Substitutions in a nanobody designed against a diatom BolA-like protein

The target was a BolA-like protein from Bacillariophyta: MSEVADQVKQVCETNFAPVEFVECIDESDGCGAKLRLTIASDVFDKVPLIQRHRKVQKILNEAGLGMDQIHAITIKAWTIEQYRKKQAA

The starting binder was a nanobody, numbered sequentially along its chain: EVQLVESGGGLVQPGGSLRLSCTASGMGFIILEMGWYRQAPGNQRELAATINSDGSTKYADSVKGRFTISRDKNTVYLQMNSLKPEDTAVYYCHLLALGPGDEIGLYWGQGTQVTVSS

Predicted structure:
Amino acid sequence: MSEVADQVKQVCETNFAPVEFVECIDESDGCGAKLRLTIASDVFDKVPLIQRHRKVQKILNEAGLGMDQIHAITIKAWTIEQYRKKQAA
Amino acid sequence: EVQLVESGGGLVQPGGSLRLSCTASGMGFIILEMGWYRQAPGNQRELAATINSDGSTKYADSVKGRFTISRDKNTVYLQMNSLKPEDTAVYYCHLLALGPGDEIGLYWGQGTQVTVSS
């Protein structure tokens, strides 16, 4: 697993606590260029999808885990309810 | 899978113009926002211009009146006029896309160098 993906996971666990689930998958050759991130947290309750993304982007940029290393990131920023519904489907 | 192809950078004299373009390709996404961020050596990447799906635009104060962003389908353009040495940076195409399952994708291009120098 890439070090960048592990760092992204850790930063999100800290900044969106309490989290039900955080997973960050490196879909590149371990260079961190392409990531898939899932965060389940009630921090996102009543937050429009685009603003959830902006919260995540801000936190990653402040941690130095942004645009210098990551060319693509897909973010599933879900409430805990949304996450549980996706798991049940 | 989403891909961004950028073009239009280069070397230009102060007062000159450049036009950047970026095409987003792939399947199964809706464009929410496209635009350009830039990064000068030693600085953090910063917004230059964005255009939302409703056509509304946002510009950094440092480029207002000189840069114009526009979009045609999946291609975004940045017309850069009256260029200054301070505009020297790598310009990164930016795509914010809505995918299946309310997934939000953030994609960056490889970057294109813009150099404004006598």
């Amino acid at each position: 697993m890439s070090e960048v993906a592990d760092q992204v996971k850790q930063v999100c666990e800290t900044n969106f606590a309490p989290v039900e689930f955080v997973e960050c998958i490196d879909e590149s050759d371990g260079c961190g260029a392409k990531l898939r991130l899932t965060i389940a947290s009630d921090v996102f309750d009543k937050v429009p999808l685009i603003q959830r993304h902006r919260k995540v982007q801000k936190i990653l940029n402040e941690a130095g885990l942004g645009m210098d290393q990551i060319h693509a990131i897909t973010i599933k920023a879900w409430t805990i309810e949304q996450y549980r519904k996706k798991q049940a489907a | 899978e989403v891909q961004l192809v950028e073009s239009g950078g280069g070397l230009v004299q102060p007062g000159g113009s450049l036009r950047l373009s970026c095409t987003a390709s792939g399947m199964g996404f809706i464009i929410l926002e496209m635009g350009w961020y830039r990064q000068a050596p030693g600085n953090q990447r910063e917004l230059a211009a964005t255009i939302n799906s409703d056509g509304s635009t946002k510009y950094a104060d440092s480029v207002k009146g000189r840069f114009t962003i526009s979009r045609d389908k999946n291609t975004v353009y940045l017309q850069m006029n009256s260029l200054k040495p301070e505009d020297t940076a790598v310009y990164y195409c930016h795509l914010l896309a809505l995918g299946p399952g309310d997934e939000i994708g953030l994609y960056w291009g490889q970057g294109t160098q813009v150099t404004v120098s006598s």

All structures and binding effects described here are computational predictions rather than measurements.

In the first round, Leu98→Gly + Gly105→Tyr was predicted to be detrimental to binding relative to the starting design, which remained the current lead. Both positions lay in the binder's CDR3, where Leu98 had grazed target Leu49 and Gly105 had grazed target Ile73 and Thr74. The variant could not be placed reliably on the target, so the effects of removing one side chain and adding a bulky one could not be separated.

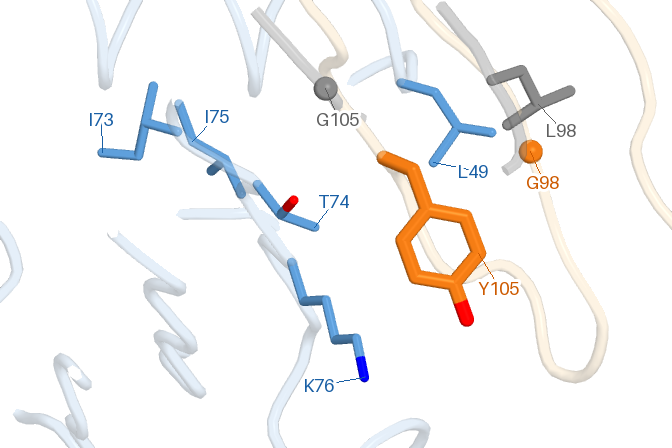
Leu98→Gly + Gly105→Tyr near target Leu49, Ile73 and Thr74, with old side chains in gray, new ones in orange and target residues in blue. Dashes in these pictures mark polar contacts in a single prediction; some don't hold up in repeat predictions, and the text doesn't count them.

Gly101→Arg + Leu106→Asn came next, and predicted affinity was maintained. In CDR3, Asn106 kept the backbone hydrogen bond to target Ile73, trading the leucine's packing against target His53 and Gln57 for a hydrogen bond to Gln57 and contact with Ile73. Arg101 brought a positive charge close to target Lys76. Gains and costs may have cancelled, and the pair was not kept.

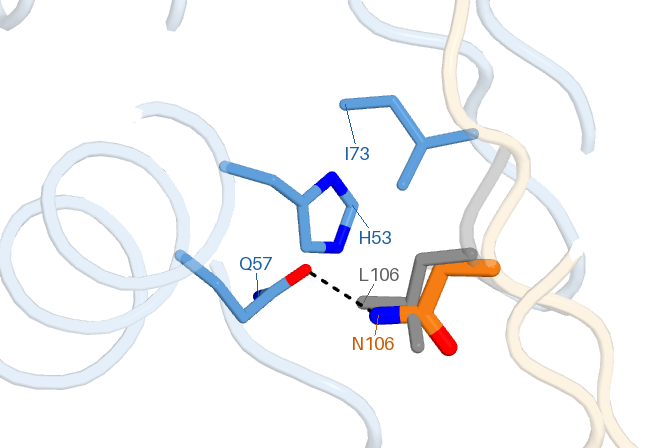
Leu106→Asn with target His53, Gln57 and Ile73.

With Glu103→Ala, predicted binding went up sharply, and this variant became the current lead. Both side chains at this CDR3 position rested against target Lys76, and the glutamate had formed no salt bridge with it. Alanine may have spared the cost of partly burying an unpaired charge. The contacts did not account for the size of the gain, however, and binder Tyr107 even lost its contact with target Thr74.

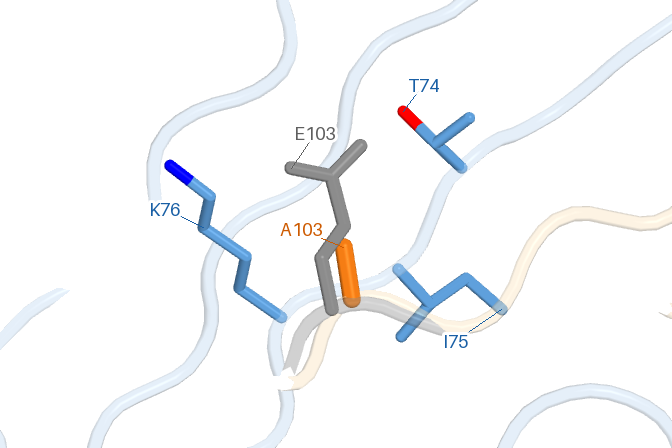
Glu103→Ala with target Thr74, Ile75 and Lys76.

With Gly105→Val, the modelled hold on the target loosened, and the substitution was dropped. Valine pressed against target Thr74 and binder Leu106 gained contact with target Ile73, but binder Ile104 lost target Ile50. Position 105 lay between two residues whose backbones were hydrogen-bonded to a target strand, so a branched side chain may have disturbed that pairing.

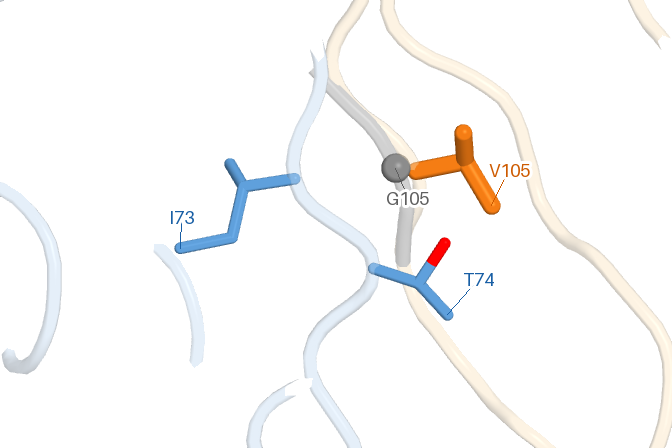
Gly105→Val with target Ile73 and Thr74.

The interaction made by the Ala103→Ile + Gly105→Tyr variant lost predicted strength against the current lead. Ile103 lay against target Lys76, as alanine had, and Tyr105 met target Thr74. As with valine, binder Leu106 gained target Ile73 while binder Ile104 lost target Ile50. The recurrence pointed to bulk at 105, although Ile103 may have contributed.

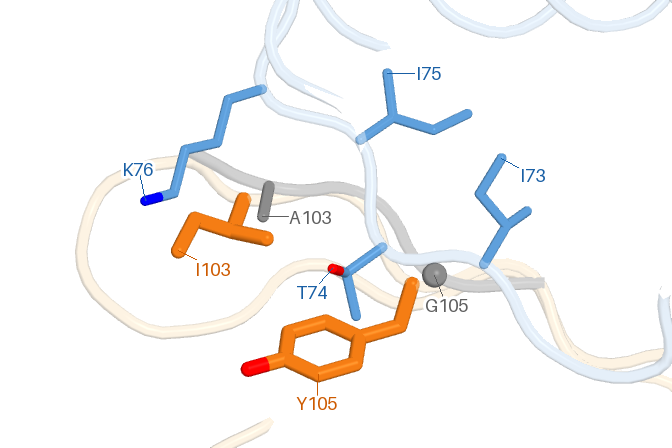
Ala103→Ile + Gly105→Tyr with target Ile73, Thr74, Ile75 and Lys76.

Asp102→Val + Gly105→Tyr was predicted to be strongly detrimental to binding. Asp102, in CDR3, had rested against target Leu49, a neighbor that might seem to suit valine, yet the variant found no dependable binding position. Tyr105 had now appeared in three unfavorable pairs, though never alone.

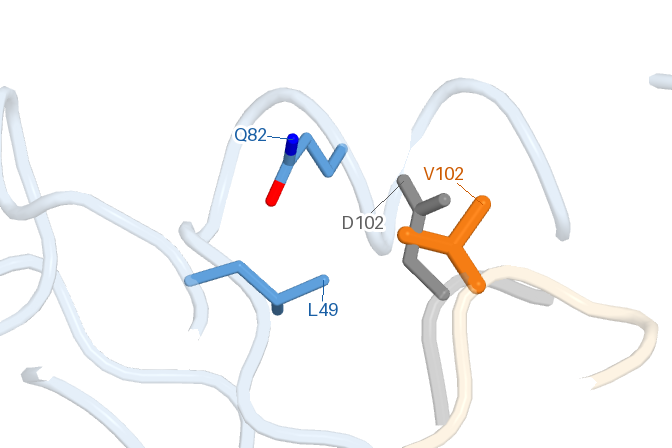
Asp102→Val with target Leu49 and Gln82.

Gly105→Ala was then tried, and computed affinity was maintained. The added methyl group turned a glancing contact with target Thr74 into a closer one, without the loss elsewhere seen with valine. The site appeared to have room for a very small side chain but did not reward it, and the current lead kept glycine.

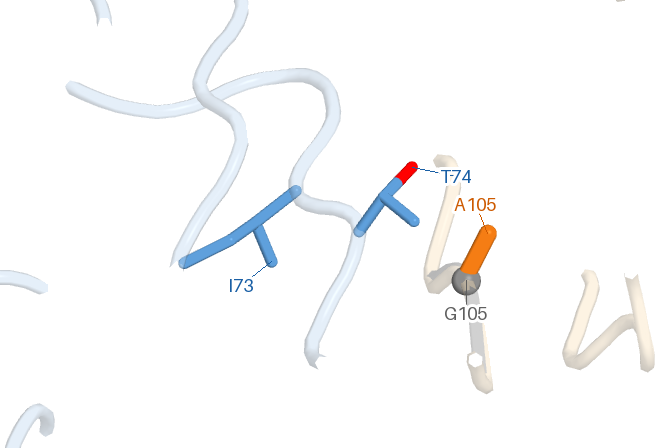
Gly105→Ala with target Ile73 and Thr74.

With Pro100→Phe, predicted binding went down. The CDR3 proline had only brushed target Lys76, and phenylalanine found no lasting contact with the target. Proline restricts the backbone, so its value may have lain in shaping the loop. It was retained.

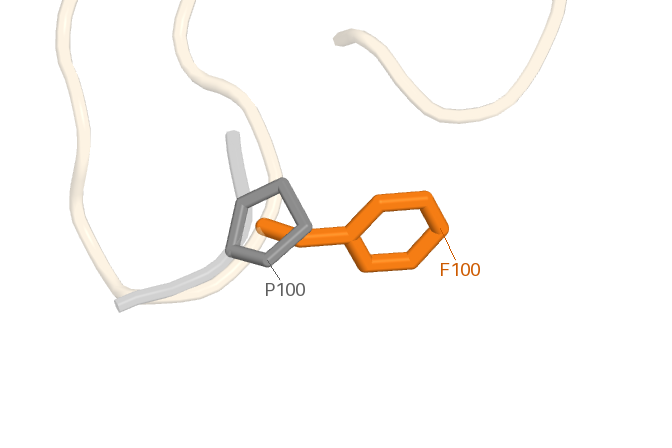
Pro100→Phe, with no target residue close enough to be drawn.

With Gly101→Leu + Leu106→Ile, the modelled hold was essentially unchanged. Leu101 preserved the current lead's backbone hydrogen bond to target Trp78 and added contact with target Lys76. Ile106 kept its backbone bond to target Ile73 and added packing against that residue and target Gln57. Binder Leu96 and Ile104 both lost target Ile50, which may have offset these gains, and the pair was set aside.

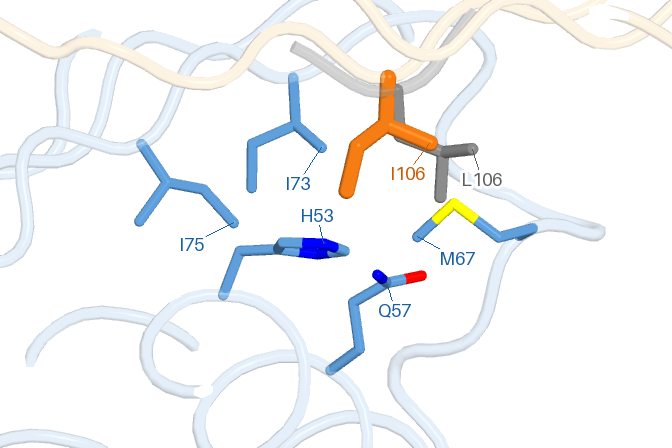
Leu106→Ile with target His53, Gln57, Met67 and Ile73.

The interaction made by the Leu96→His + Asp102→Gly variant lost much predicted strength against the current lead. Leu96, early in CDR3, had nestled against Ile50 and His53 on a target helix, and Asp102 against target Leu49. The variant could not be docked with confidence. A polar ring probably suited that greasy patch poorly, but glycine may also have made the loop too flexible.

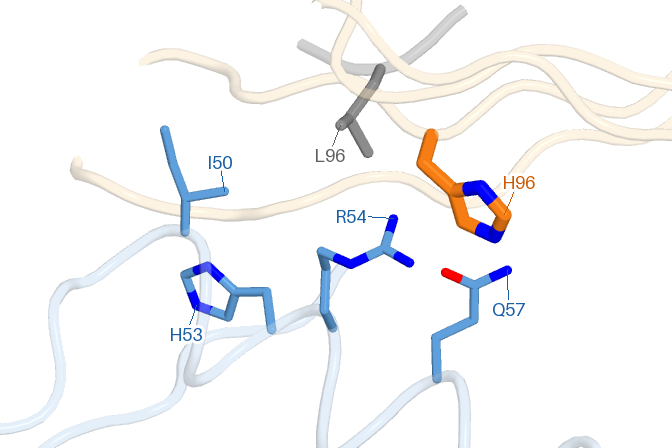
Leu96→His with target Ile50, His53, Arg54 and Gln57.

Ile104→Tyr + Leu106→Met was predicted to be strongly detrimental to binding. Tyr104 retained the isoleucine's contacts with target Leu49, Ile50 and His53 and added a hydrogen bond to the Ile50 backbone. Met106 reached target His53, Gln57 and Ile73, and both residues kept their backbone pairing. The only contact lost was between binder Asp102 and target Leu49, so the contacts explained little. Two larger side chains may have crowded the space between the target's helix and strand.

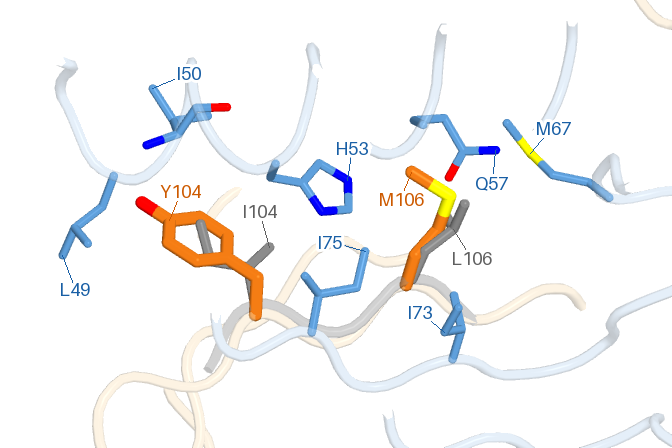
Ile104→Tyr + Leu106→Met with target Leu49, Ile50, His53, Gln57, Ile73 and Ile75.

Leu96→Asn + Ala103→Lys followed, and predicted affinity worsened greatly, with no reliable arrangement of the complex. Asparagine removed the hydrophobic side chain that had met target Ile50 and His53, while lysine put a positive charge where alanine had touched target Lys76. Either could have been responsible, although this was the second large loss involving a polar residue at 96.

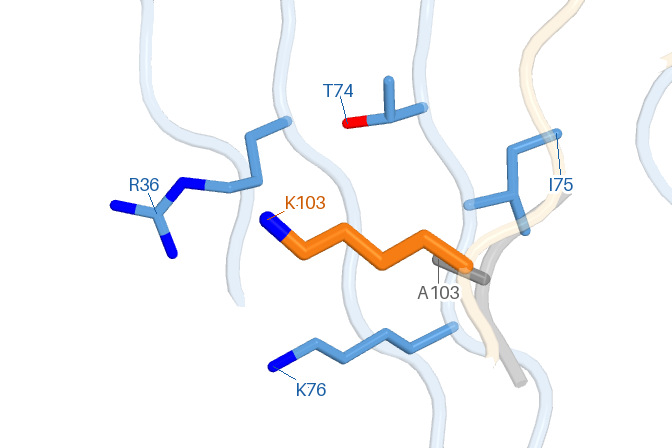
Ala103→Lys with target Arg36, Thr74, Ile75 and Lys76.

With Leu32→Ile + Leu106→Ser, predicted binding went up, and the variant became the current lead. In CDR1, Ile32 settled against target Ile50, which leucine had only skimmed. Ser106 kept the backbone hydrogen bond to target Ile73, the only steady contact that leucine had made in the previous lead, and the backbone of binder Ile104 gained a hydrogen bond to target His53. Closer hydrophobic packing and less bulk beside the strand were both plausible causes, but neither was tested alone.

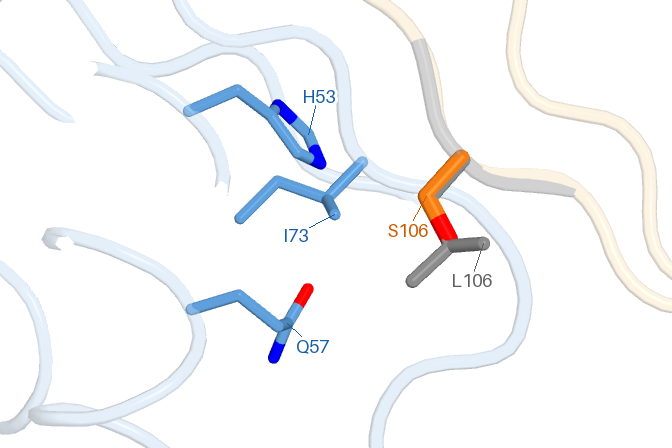
Leu106→Ser with target His53, Gln57 and Ile73.

With Gly99→Leu + Ile104→Thr, the modelled hold tightened, and both substitutions were carried into the current lead. Leu99 gave a previously unengaged CDR3 position a contact with target Thr74. Thr104 kept the packing against target Leu49 and His53 and the backbone pairing with target Ile75, while its hydroxyl made hydrogen bonds to His53 and the Ile75 backbone. Threonine is branched like isoleucine but smaller and polar, which seemed to suit this partly polar site.

The surrounding contacts shifted as well. Position 104 gave up target Ile50, which binder Leu98 now met. Binder Asp102 left target Leu49, formed a salt bridge with target Lys86 and took over the backbone bond to target Trp78 from binder Gly101, while binder Ala103 eased away from target Lys76. The gain could not be assigned to either substitution alone.

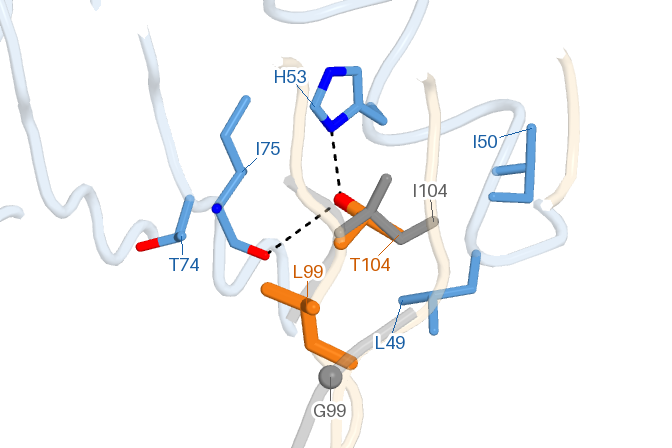
Gly99→Leu + Ile104→Thr with target Leu49, Ile50, His53, Thr74 and Ile75.

The interaction made by the Ala103→Ile + Thr104→Ala variant lost predicted strength against the current lead. Ile103 restored contact with target Lys76. Ala104 kept the backbone pairing and some contact with target His53, but lost target Leu49 and both side-chain hydrogen bonds. This was consistent with a useful threonine hydroxyl, though Ile103 had also been present in an earlier unfavorable pair.

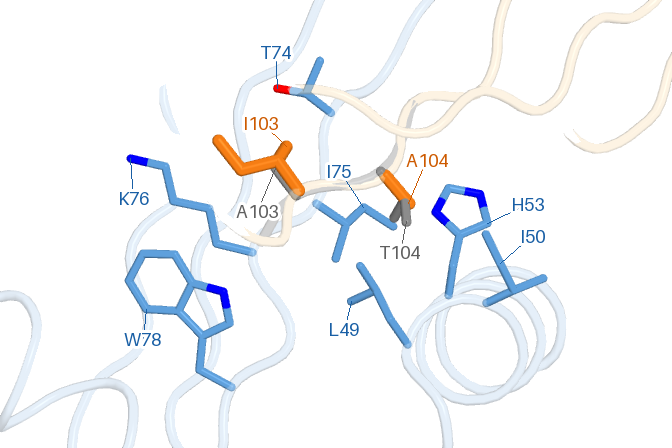
Ala103→Ile + Thr104→Ala with target Leu49, His53, Ile75 and Lys76.

Gly101→Ala was predicted to be neutral for binding and was not adopted. Like glycine, alanine only brushed target Trp78 and Lys86. Together with the neutral pairs containing arginine and leucine here, this suggested a tolerant position at the margin of the interface.

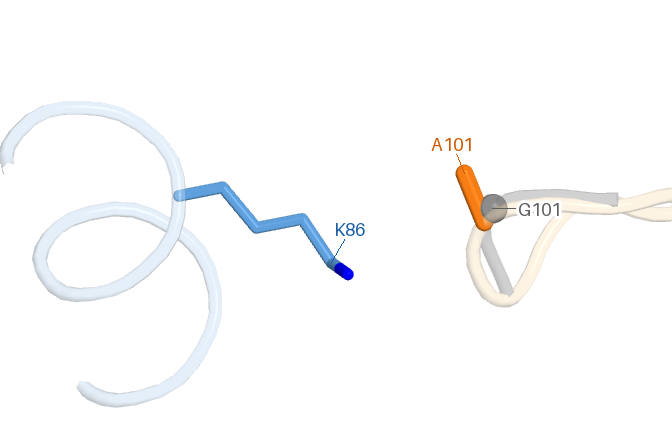
Gly101→Ala with target Lys86.

Gly105→Glu was then tried, and computed affinity worsened. Glutamate lay against target Thr74 and hydrogen-bonded to it, and binder Tyr107 gained contact with target His71. Binder Leu99, however, lost Thr74, suggesting that the new side chain displaced an existing contact while bringing an unpaired charge to the interface.

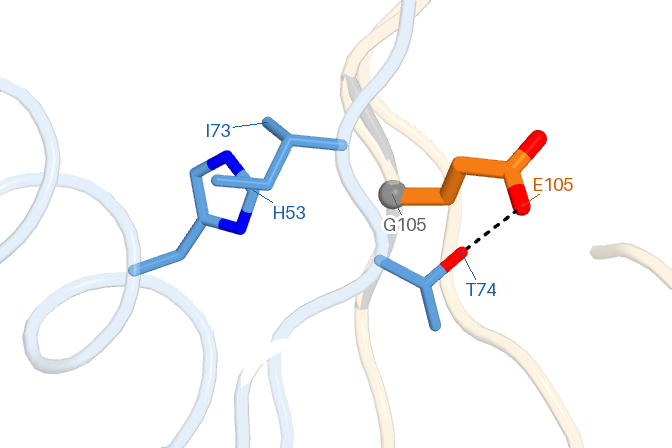
Gly105→Glu with target His53, Ile73 and Thr74.

With Gly105→Lys, predicted binding went down steeply. Lysine made only glancing contacts with target His53, Ala72, Ile73 and Thr74, and binder Leu99 again lost Thr74, this time without a compensating hydrogen bond. Because valine and both charges had been unfavorable here while alanine was tolerated, size seemed the likeliest common cause.

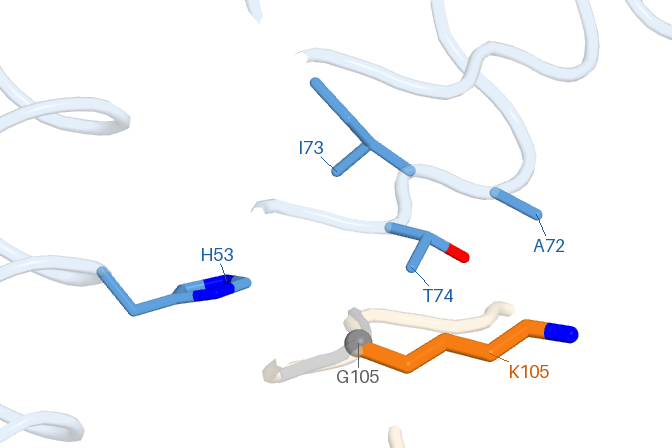
Gly105→Lys with target His53, Ala72, Ile73 and Thr74.

The best design overall carried Leu32→Ile + Gly99→Leu + Glu103→Ala + Ile104→Thr + Leu106→Ser. It had a confidently modelled interface and was predicted to bind far better than the starting nanobody.

Its sequence was: EVQLVESGGGLVQPGGSLRLSCTASGMGFIIIEMGWYRQAPGNQRELAATINSDGSTKYADSVKGRFTISRDKNTVYLQMNSLKPEDTAVYYCHLLALLPGDATGSYWGQGTQVTVSS

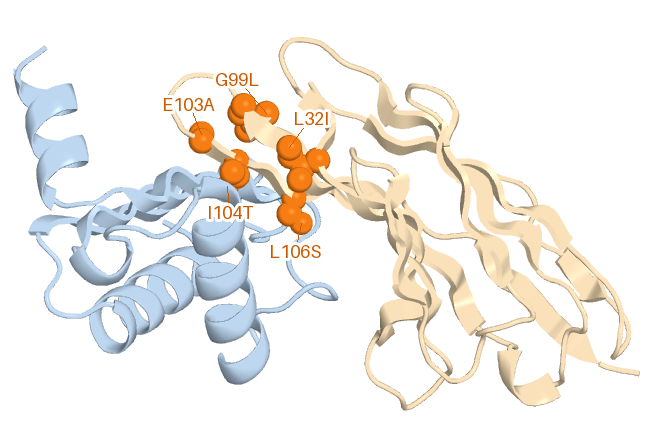
The final complex, with the target in pale blue, the binder in pale orange and side chains that differ from the start as orange spheres.

Overall, the predictions favored a binder that ran its CDR3 alongside the target's strand, with backbone hydrogen bonds from binder Thr104, Ser106 and Trp108 to target Ile75, Ile73 and His71. Binder Leu99 and Tyr107 covered target Thr74, and aliphatic side chains at binder 32, 96 and 98 covered the helical patch of target Leu49, Ile50 and His53. Salt bridges joined binder Glu33 to target Arg54 and binder Asp102 to target Lys86, while framework Tyr37, Arg45 and Trp108 surrounded target Met67. Of these, binder 33, 37, 45, 107 and 108 were never varied, so their importance was inferred from contacts alone.

Along the paired stretch of the binder, the predictions favored compact side chains: alanine at 103, a small hydrogen-bonding threonine at 104, glycine or alanine at 105, and serine at 106, where asparagine and isoleucine also appeared tolerable. They disfavored anything larger than alanine at 105, glutamate at 103 and phenylalanine in place of Pro100. On the weaker evidence of paired substitutions, they also disfavored polar residues at 96, loss of Asp102, isoleucine or lysine at 103, and joint enlargement of 104 and 106. Added contacts often brought no predicted benefit, particularly when they came at the expense of existing ones with target Ile50 or Thr74.